Designing a minibinder for a Spirochaetota DUF3368 protein

The target is a DUF3368 domain-containing protein from Spirochaetota.

Target sequence: MKKAVINASPIISLCKIGVENILFELFEKVFITDEVIGEIDSKPGRMSNFIKDSIAIGKLKKYSVAKKSMIDDLYGKMHKGELSVVIAGLELQADYVIIDEIAARNFAESLSLNPIGTIGLLRIAKKKGLIQSVKPFLMELREKGMWLSKQIIEKIIK

Starting binder: DRRRRRDDLDDDDEDELFRELARIFRDYRNGVSSYETFSKSLETLYRLAEKHPRLLSIYDAYMELAAMAASRRSSSSQ

The two are predicted to dock like this:
Amino acid sequence: MKKAVINASPIISLCKIGVENILFELFEKVFITDEVIGEIDSKPGRMSNFIKDSIAIGKLKKYSVAKKSMIDDLYGKMHKGELSVVIAGLELQADYVIIDEIAARNFAESLSLNPIGTIGLLRIAKKKGLIQSVKPFLMELREKGMWLSKQIIEKIIK
Amino acid sequence: DRRRRRDDLDDDDEDELFRELARIFRDYRNGVSSYETFSKSLETLYRLAEKHPRLLSIYDAYMELAAMAASRRSSSSQ
């Protein structure tokens, strides 16, 4: 019953810190669009293999956006991957769209979708007992190049 | 910066239109604005966009997505 559509950046972040499998504990169905797959496949490696393997065993569900013309109409305002996630969220009646980028989150919210980012996923995982603490993962993400405001870090740690 | 000098005003206008549409819809859905304010804001943006094909394309696409969102709410009660 909880359906999510995920963008590339949250998958990258979760893979970098080794907790990508929390996605399958938090949501009953996790969808990934053709556009997001295409963005990740342009850089082959461990994460691309995770996605291919997860699709092959049915843990990630590949989704082709029906209203592809809308992507072309809005392209340039944000990446095609982000657009595809929002449109897929509407088409699938997803409970969540998993997006880190602020403009894409604002876009999703304006359309009554429920955007959640990587940090939000870690908070929910902690609340559900899947991880013990958010802080070590946030420090690791920052170490590995994710920009986190000092304000966000302080709020989460408290 | 030279990108402020433009034969093609629409790049900055496109970004502004997109952000304003997002704000208008969020404010209305969150109860921050009345329907009258929401409706007038959309009409104002339409009048600005209607004479510029690229802006109108963005406006129309956004309106179609907003219609999908409204239809989704009706279905999600199930």

All structures and binding effects here are computed estimates that experiments would need to confirm.

Q: In the binder's helix 3, S57 grazes target D73, and I58 grazes target D73, L74 and K77. Does S57R with I58M improve predicted binding?

A: Yes, and this variant becomes the current lead. Both new side chains touch the target only lightly, but binder D12 gains a salt bridge to target K77, binder F18 reaches target L83, and binder R54 hydrogen-bonds to the backbone of target D72. The benefit may be indirect, and neither substitution can claim it alone.

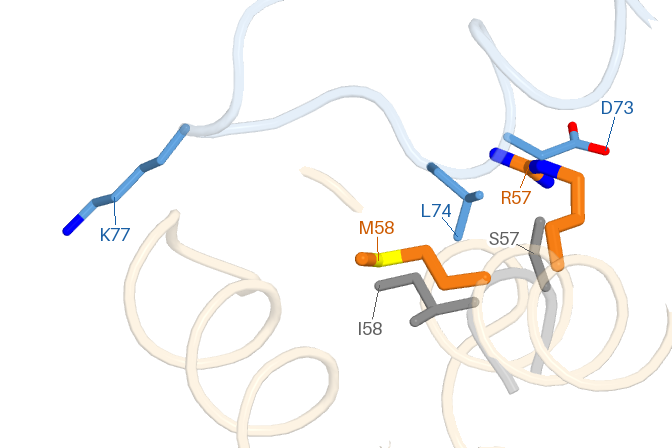
S57R and I58M, with old side chains gray, new ones orange, and target D73, L74 and K77 blue. Here and below, any dashes link polar atoms that lie close in one sampled model; the description keeps to bonds found in a majority of the models.

Q: Binder E14, in helix 1, brushes target Y75 and G76, while binder L65, in helix 3, nestles among target M70, I87, L90, F107 and L111. How does E14V with L65D alter recognition?

A: Predicted recognition worsens greatly, and the lead stays. The variant cannot be placed reliably on the target. Burying a charged aspartate in a hydrophobic pocket is the likely cause, though E14V may contribute.

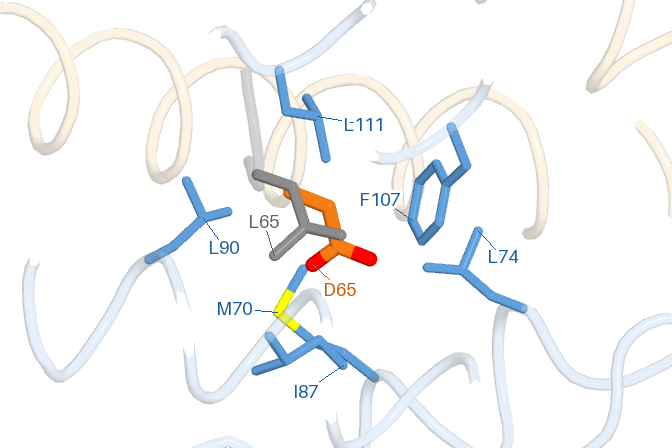
L65D laid onto the earlier pose, among target M70, I87, L90, F107 and L111.

Q: Binder M58 lightly touches target D73 and L74. Should M58L bind worse than the current lead?

A: Yes, it is predicted to, and it is dropped. Leucine keeps those light contacts, but despite gains elsewhere, binder R54 loses its bonds to the backbone of target D72 and D73, and binder F18 leaves target L74. A branched side chain may shift its neighbours.

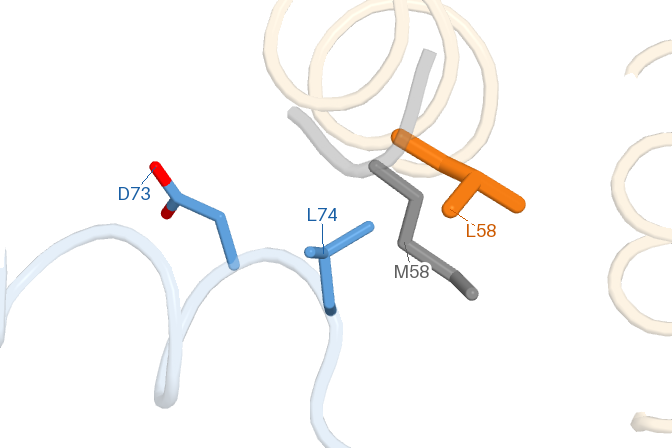
M58L beside target D73 and L74.

Q: Binder D12, in helix 1, forms a salt bridge with target K77, and binder L65 fills the hydrophobic pocket. Does D12M with L65H lose or gain affinity?

A: It loses a great deal of predicted affinity and is discarded. Again no reliable binding arrangement emerges. Histidine is probably too polar and rigid for the pocket, although removing the D12 charge could also matter.

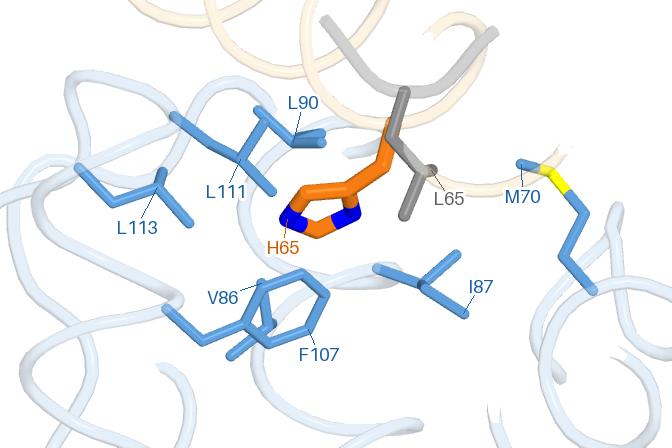
L65H laid onto the earlier pose, among target M70, I87, L90, F107 and L111.

Q: Binder D12 pairs with target K77. In helix 3, binder A61 lies against target D73 and L74, while binder R72 rests on target L90 and bonds to the backbone of target A94. Do D12Y, A61E and R72S together improve binding?

A: No, they bring a large predicted regression, and the lead stands. Binder Y12 finds no lasting partner, S72 touches target Q93, and R54 loses its backbone bonds. Binder E61 meets target M70, D73 and L74, putting its negative charge near that of D73. Repulsion is plausible, but this round does not isolate it.

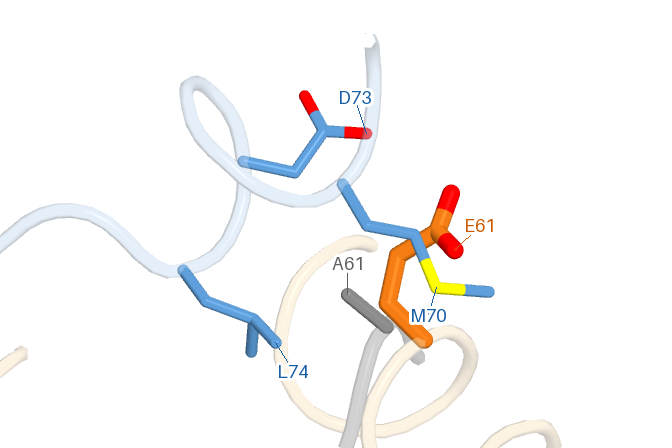
A61E beside target M70, D73 and L74.

Q: Binder A66, in helix 3, just reaches target L111. How does A66F alter recognition?

A: Modelled recognition worsens, so alanine stays. The ring still only skims target L111. Binder R26 loses its hydrogen bond to target N106 and its packing against target E109, whose backbone now bonds to binder R29. The bulk may displace helix 1 without adding useful packing.

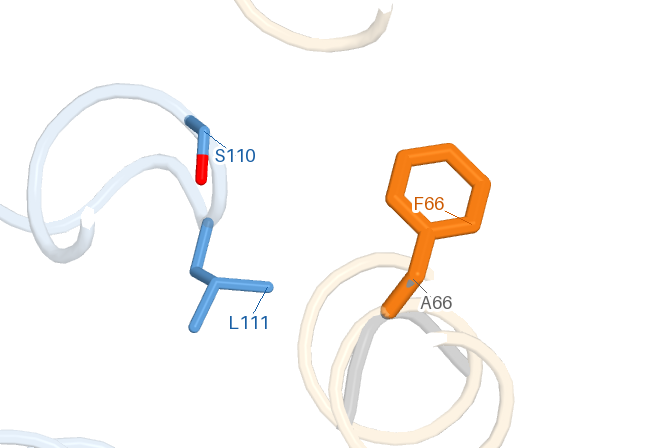
A66F beside target S110 and L111.

Q: Binder F18, in helix 1, sits against target L74, M78, L83 and F107, and binder A69, in helix 3, against target L111. Should F18L with A69R bind worse than the current lead?

A: Yes, weaker binding is predicted, and the pair is dropped. Binder R69 reaches target L90 and bonds to the backbone of target S112, but binder L18 only brushes target L74 and F107, and binder R26 leaves target N106 and E109. Leucine may underfill the ring's space, though either substitution could be responsible.

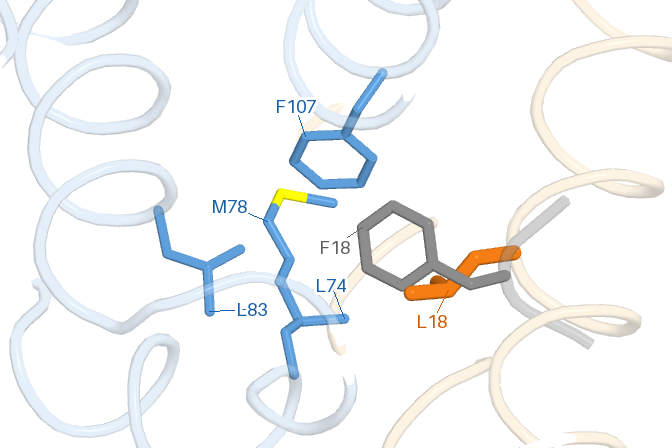
F18L among target L74, M78, L83 and F107.

Q: Binder R72 contacts target L90 and hydrogen-bonds to the backbone of target A94. Does R72L lose or gain affinity?

A: Neither is predicted, so arginine stays. Leucine rests on target Q93 instead, suggesting that the hydrogen bond is dispensable.

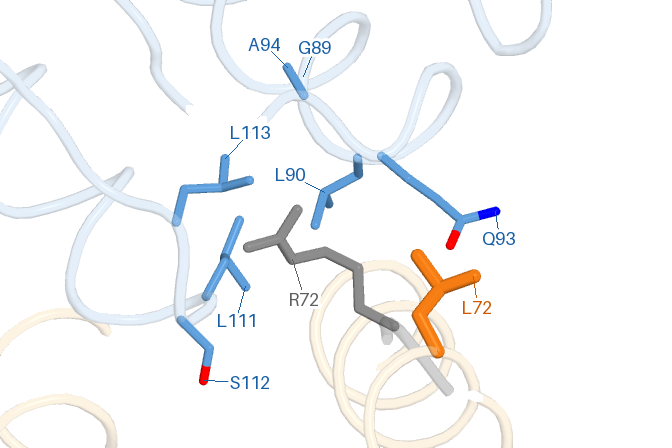
R72L near target L90, Q93, A94 and S112.

Q: Binder A22, in helix 1, grazes target N106 and S110. Does A22V improve binding?

A: Yes, an improvement is predicted, and this becomes the current lead. Valine packs against target N106 and F107, while binder M58 and L65 settle onto target L74. The extra methyl groups probably fill a gap beside the target's aromatic ring.

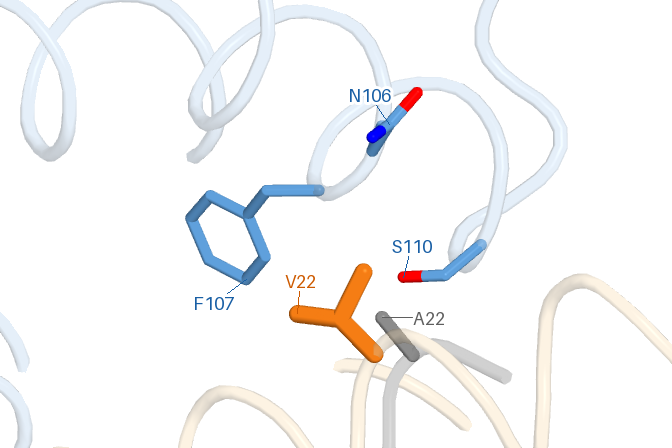
A22V beside target N106, F107 and S110.

Q: Binder L9, in a loop, has no lasting target contact. In helix 1, binder E14 brushes target Y75, and binder D15 leans on target K77. How do L9A, E14F and D15N together alter recognition?

A: Predicted recognition improves, and all three join the lead. Binder A9 stays uninvolved, F14 covers target L74, Y75 and G76, and N15 adds a hydrogen bond to the backbone of target K77. These gains seem to outweigh losses that include binder D12's salt bridge, perhaps because the ring shields more surface from water. The credit cannot be divided here.

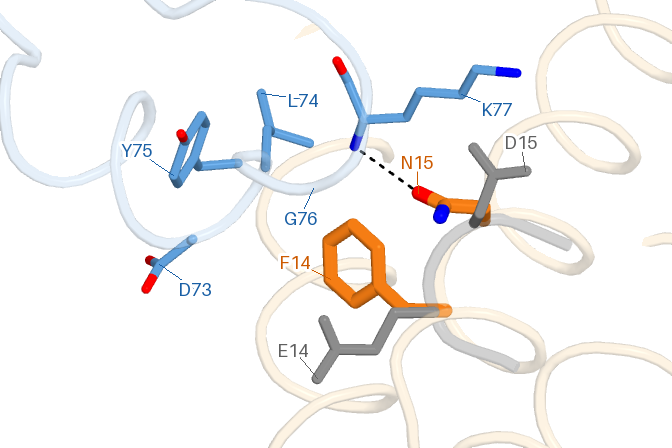
E14F and D15N beside target L74, Y75, G76 and K77.

Q: Binder N15 bonds to the backbone of target K77, and binder F18 lies against target L74, M78 and F107. Should N15Y with F18I bind worse than the current lead?

A: Yes, far worse by prediction, so neither is kept. Binder Y15 touches target K77 without the hydrogen bond, I18 retains only target F107, and F14 loses its packing. This end of helix 1 seems to come loose, consistent with F18 being an anchor, although tyrosine may share the blame.

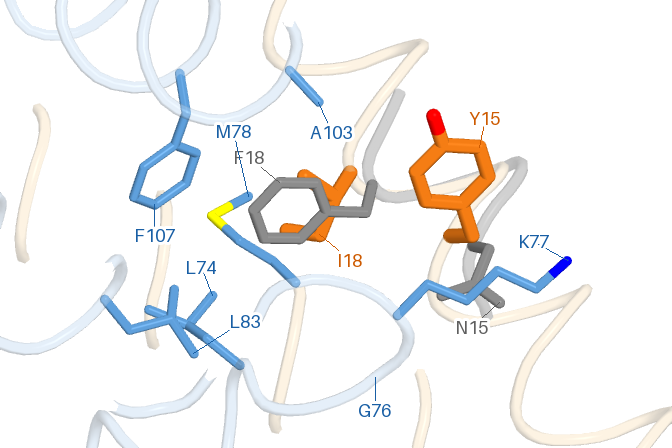
N15Y and F18I near target L74, K77, M78 and F107.

Q: Binder R29, in helix 1, rests on target S112. Does R29K lose or gain affinity?

A: Computed affinity is about the same, and the lead stays. Lysine, also long and positive, makes the same contact.

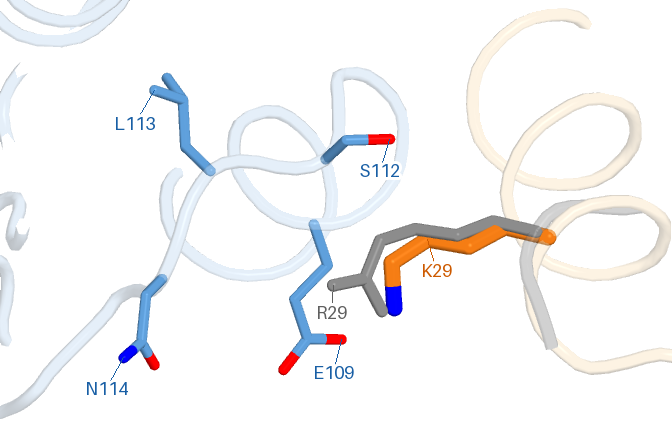
R29K near target E109 and S112.

Q: Binder R29 touches target S112, while binder R72 now lies on target Q93 and bonds to the target backbone at A94 and S112. Does R29A with R72Q improve binding?

A: No, predicted binding is neither better nor worse, and both arginines stay. Binder A29 loses contact, while Q72 keeps target Q93 and bonds to the backbone of target L90. Neither charge appears essential.

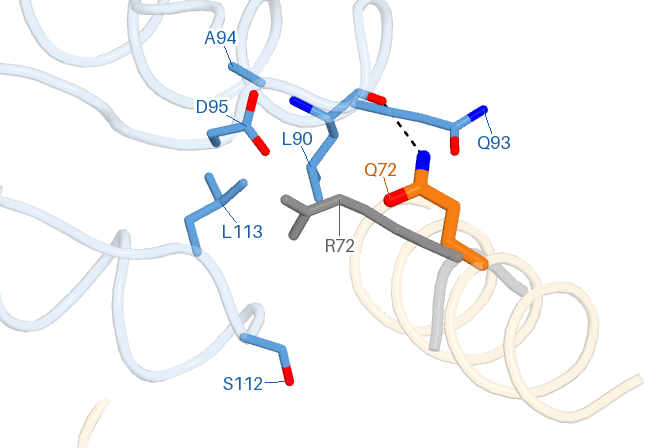
R72Q near target L90, Q93, A94 and S112.

Q: Binder R72 holds the target backbone at A94 and S112, and its neighbour R73 hydrogen-bonds to target S112. How does R72K with R73T alter recognition?

A: Modelled recognition is essentially unchanged, and the lead stands. Binder K72 keeps target Q93 and the bond to A94, while T73 has no lasting contact. Polar bonds at this edge may add little because water competes for them.

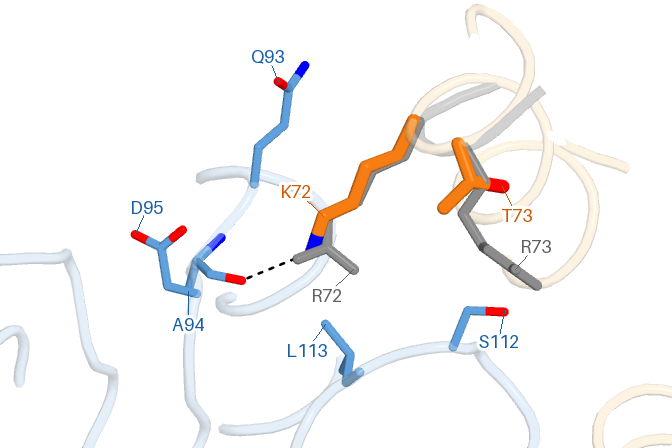
R72K and R73T near target Q93, A94 and S112.

Q: Binder M58 now packs against target L74. Should M58A bind worse than the current lead?

A: No, it is expected to bind about the same, and methionine stays. Alanine merely grazes target D73 and L74, while binder F18 picks up target L83. Methionine's own packing apparently contributes little.

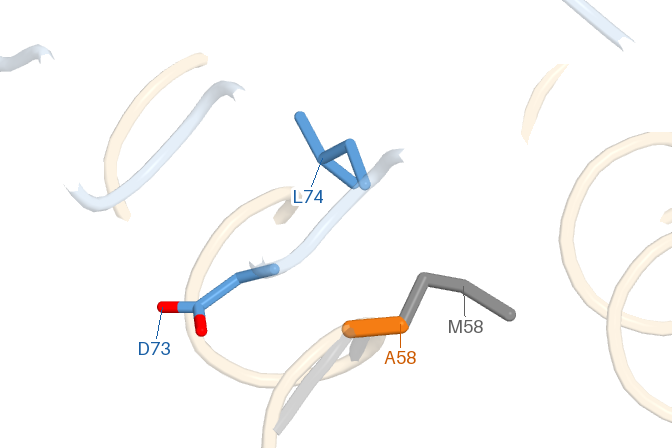
M58A beside target D73 and L74.

Q: Binder N15 bonds to the backbone of target K77, and binder R57 skims target D73. Does N15D with R57K lose or gain affinity?

A: Neither, by computation, so the lead is retained. Binder K57 still skims target D73. Binder D15 touches target K77 without the backbone bond, but binder D12 regains its salt bridge there, which may compensate.

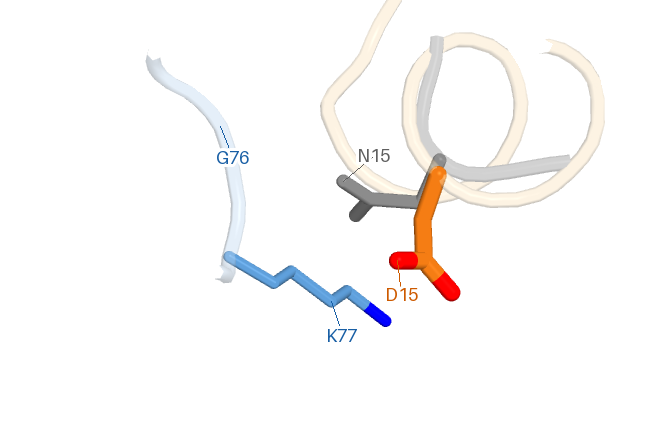
N15D beside target G76 and K77.

Q: Binder M58 lies against target L74. Does M58F improve binding?

A: No, a regression is predicted, and it is dropped. The ring still meets target L74, but binder N15 loses target K77, and binder F18 shifts from target L74 to K77. Since alanine is tolerated and leucine is not, rigid or branched bulk here may disturb helix 1.

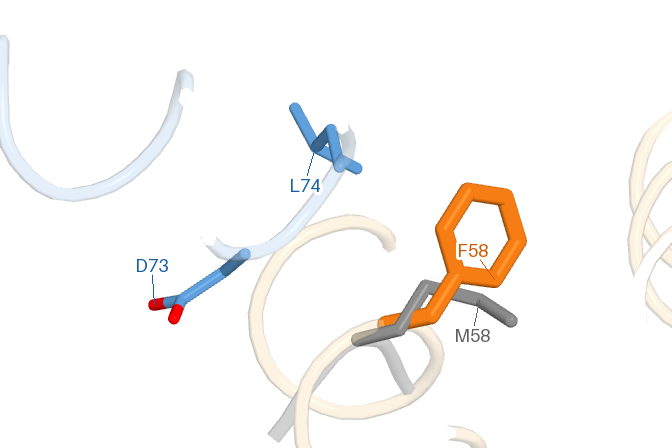
M58F beside target D73 and L74.

Q: Binder F25, in helix 1, rests on target S110, and binder A69 on target L111. How does F25Y with A69G alter recognition?

A: Predicted recognition is about the same, and neither is adopted. Binder Y25 keeps target S110, G69 only brushes target L90, L111 and S112, and R72 slips off target Q93. Binder Y62 gains packing against target L111, perhaps making up for the missing methyl group.

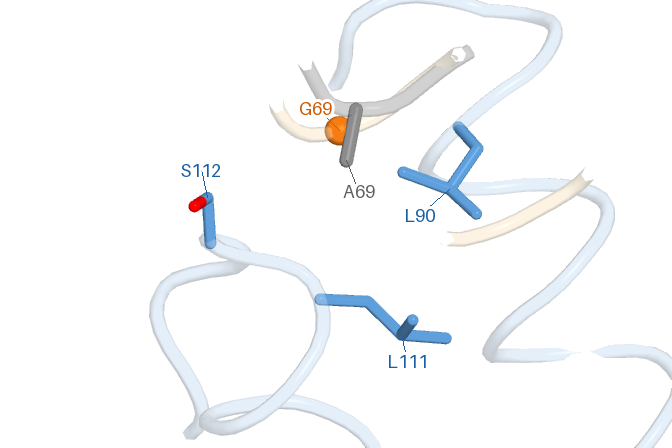
A69G near target L90, L111 and S112.

The best design carries L9A, E14F, D15N, A22V, S57R and I58M. It is predicted to bind far better than the starting binder, with a confidently modelled interface.

Final binder: DRRRRRDDADDDDFNELFRELVRIFRDYRNGVSSYETFSKSLETLYRLAEKHPRLLRMYDAYMELAAMAASRRSSSSQ

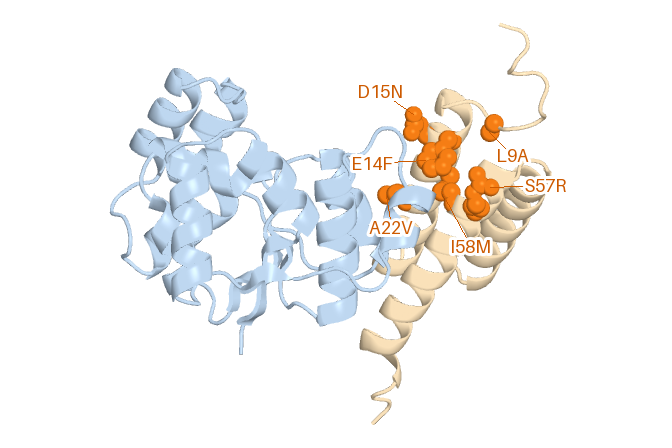
The final complex, with the target pale blue, the binder pale orange, and side chains that differ from the start as orange spheres.

The predictions favor a binder whose helices 1 and 3 cover the target's hydrophobic surface around M70, L74, M78, I87, L90, F107 and L111. Binder L65 and F18 appear to be the anchors, calling for an aliphatic side chain and an aromatic ring respectively, although neither is substituted alone. Valine at binder position 22 is the one isolated gain. Phenylalanine at 14 is favored as part of a group, with either asparagine or aspartate at 15 facing target K77.

The predictions leave room for variety at binder positions 29, 57, 72 and 73, and accept tyrosine at 25 with glycine at 69. They favor methionine or alanine at 58 and keeping alanine at 61 and 66. They weigh against leucine or phenylalanine at 58 and a large ring at 66 and, less certainly, against polar residues at 65, smaller aliphatic residues at 18, and a negative charge at 61 beside target D73.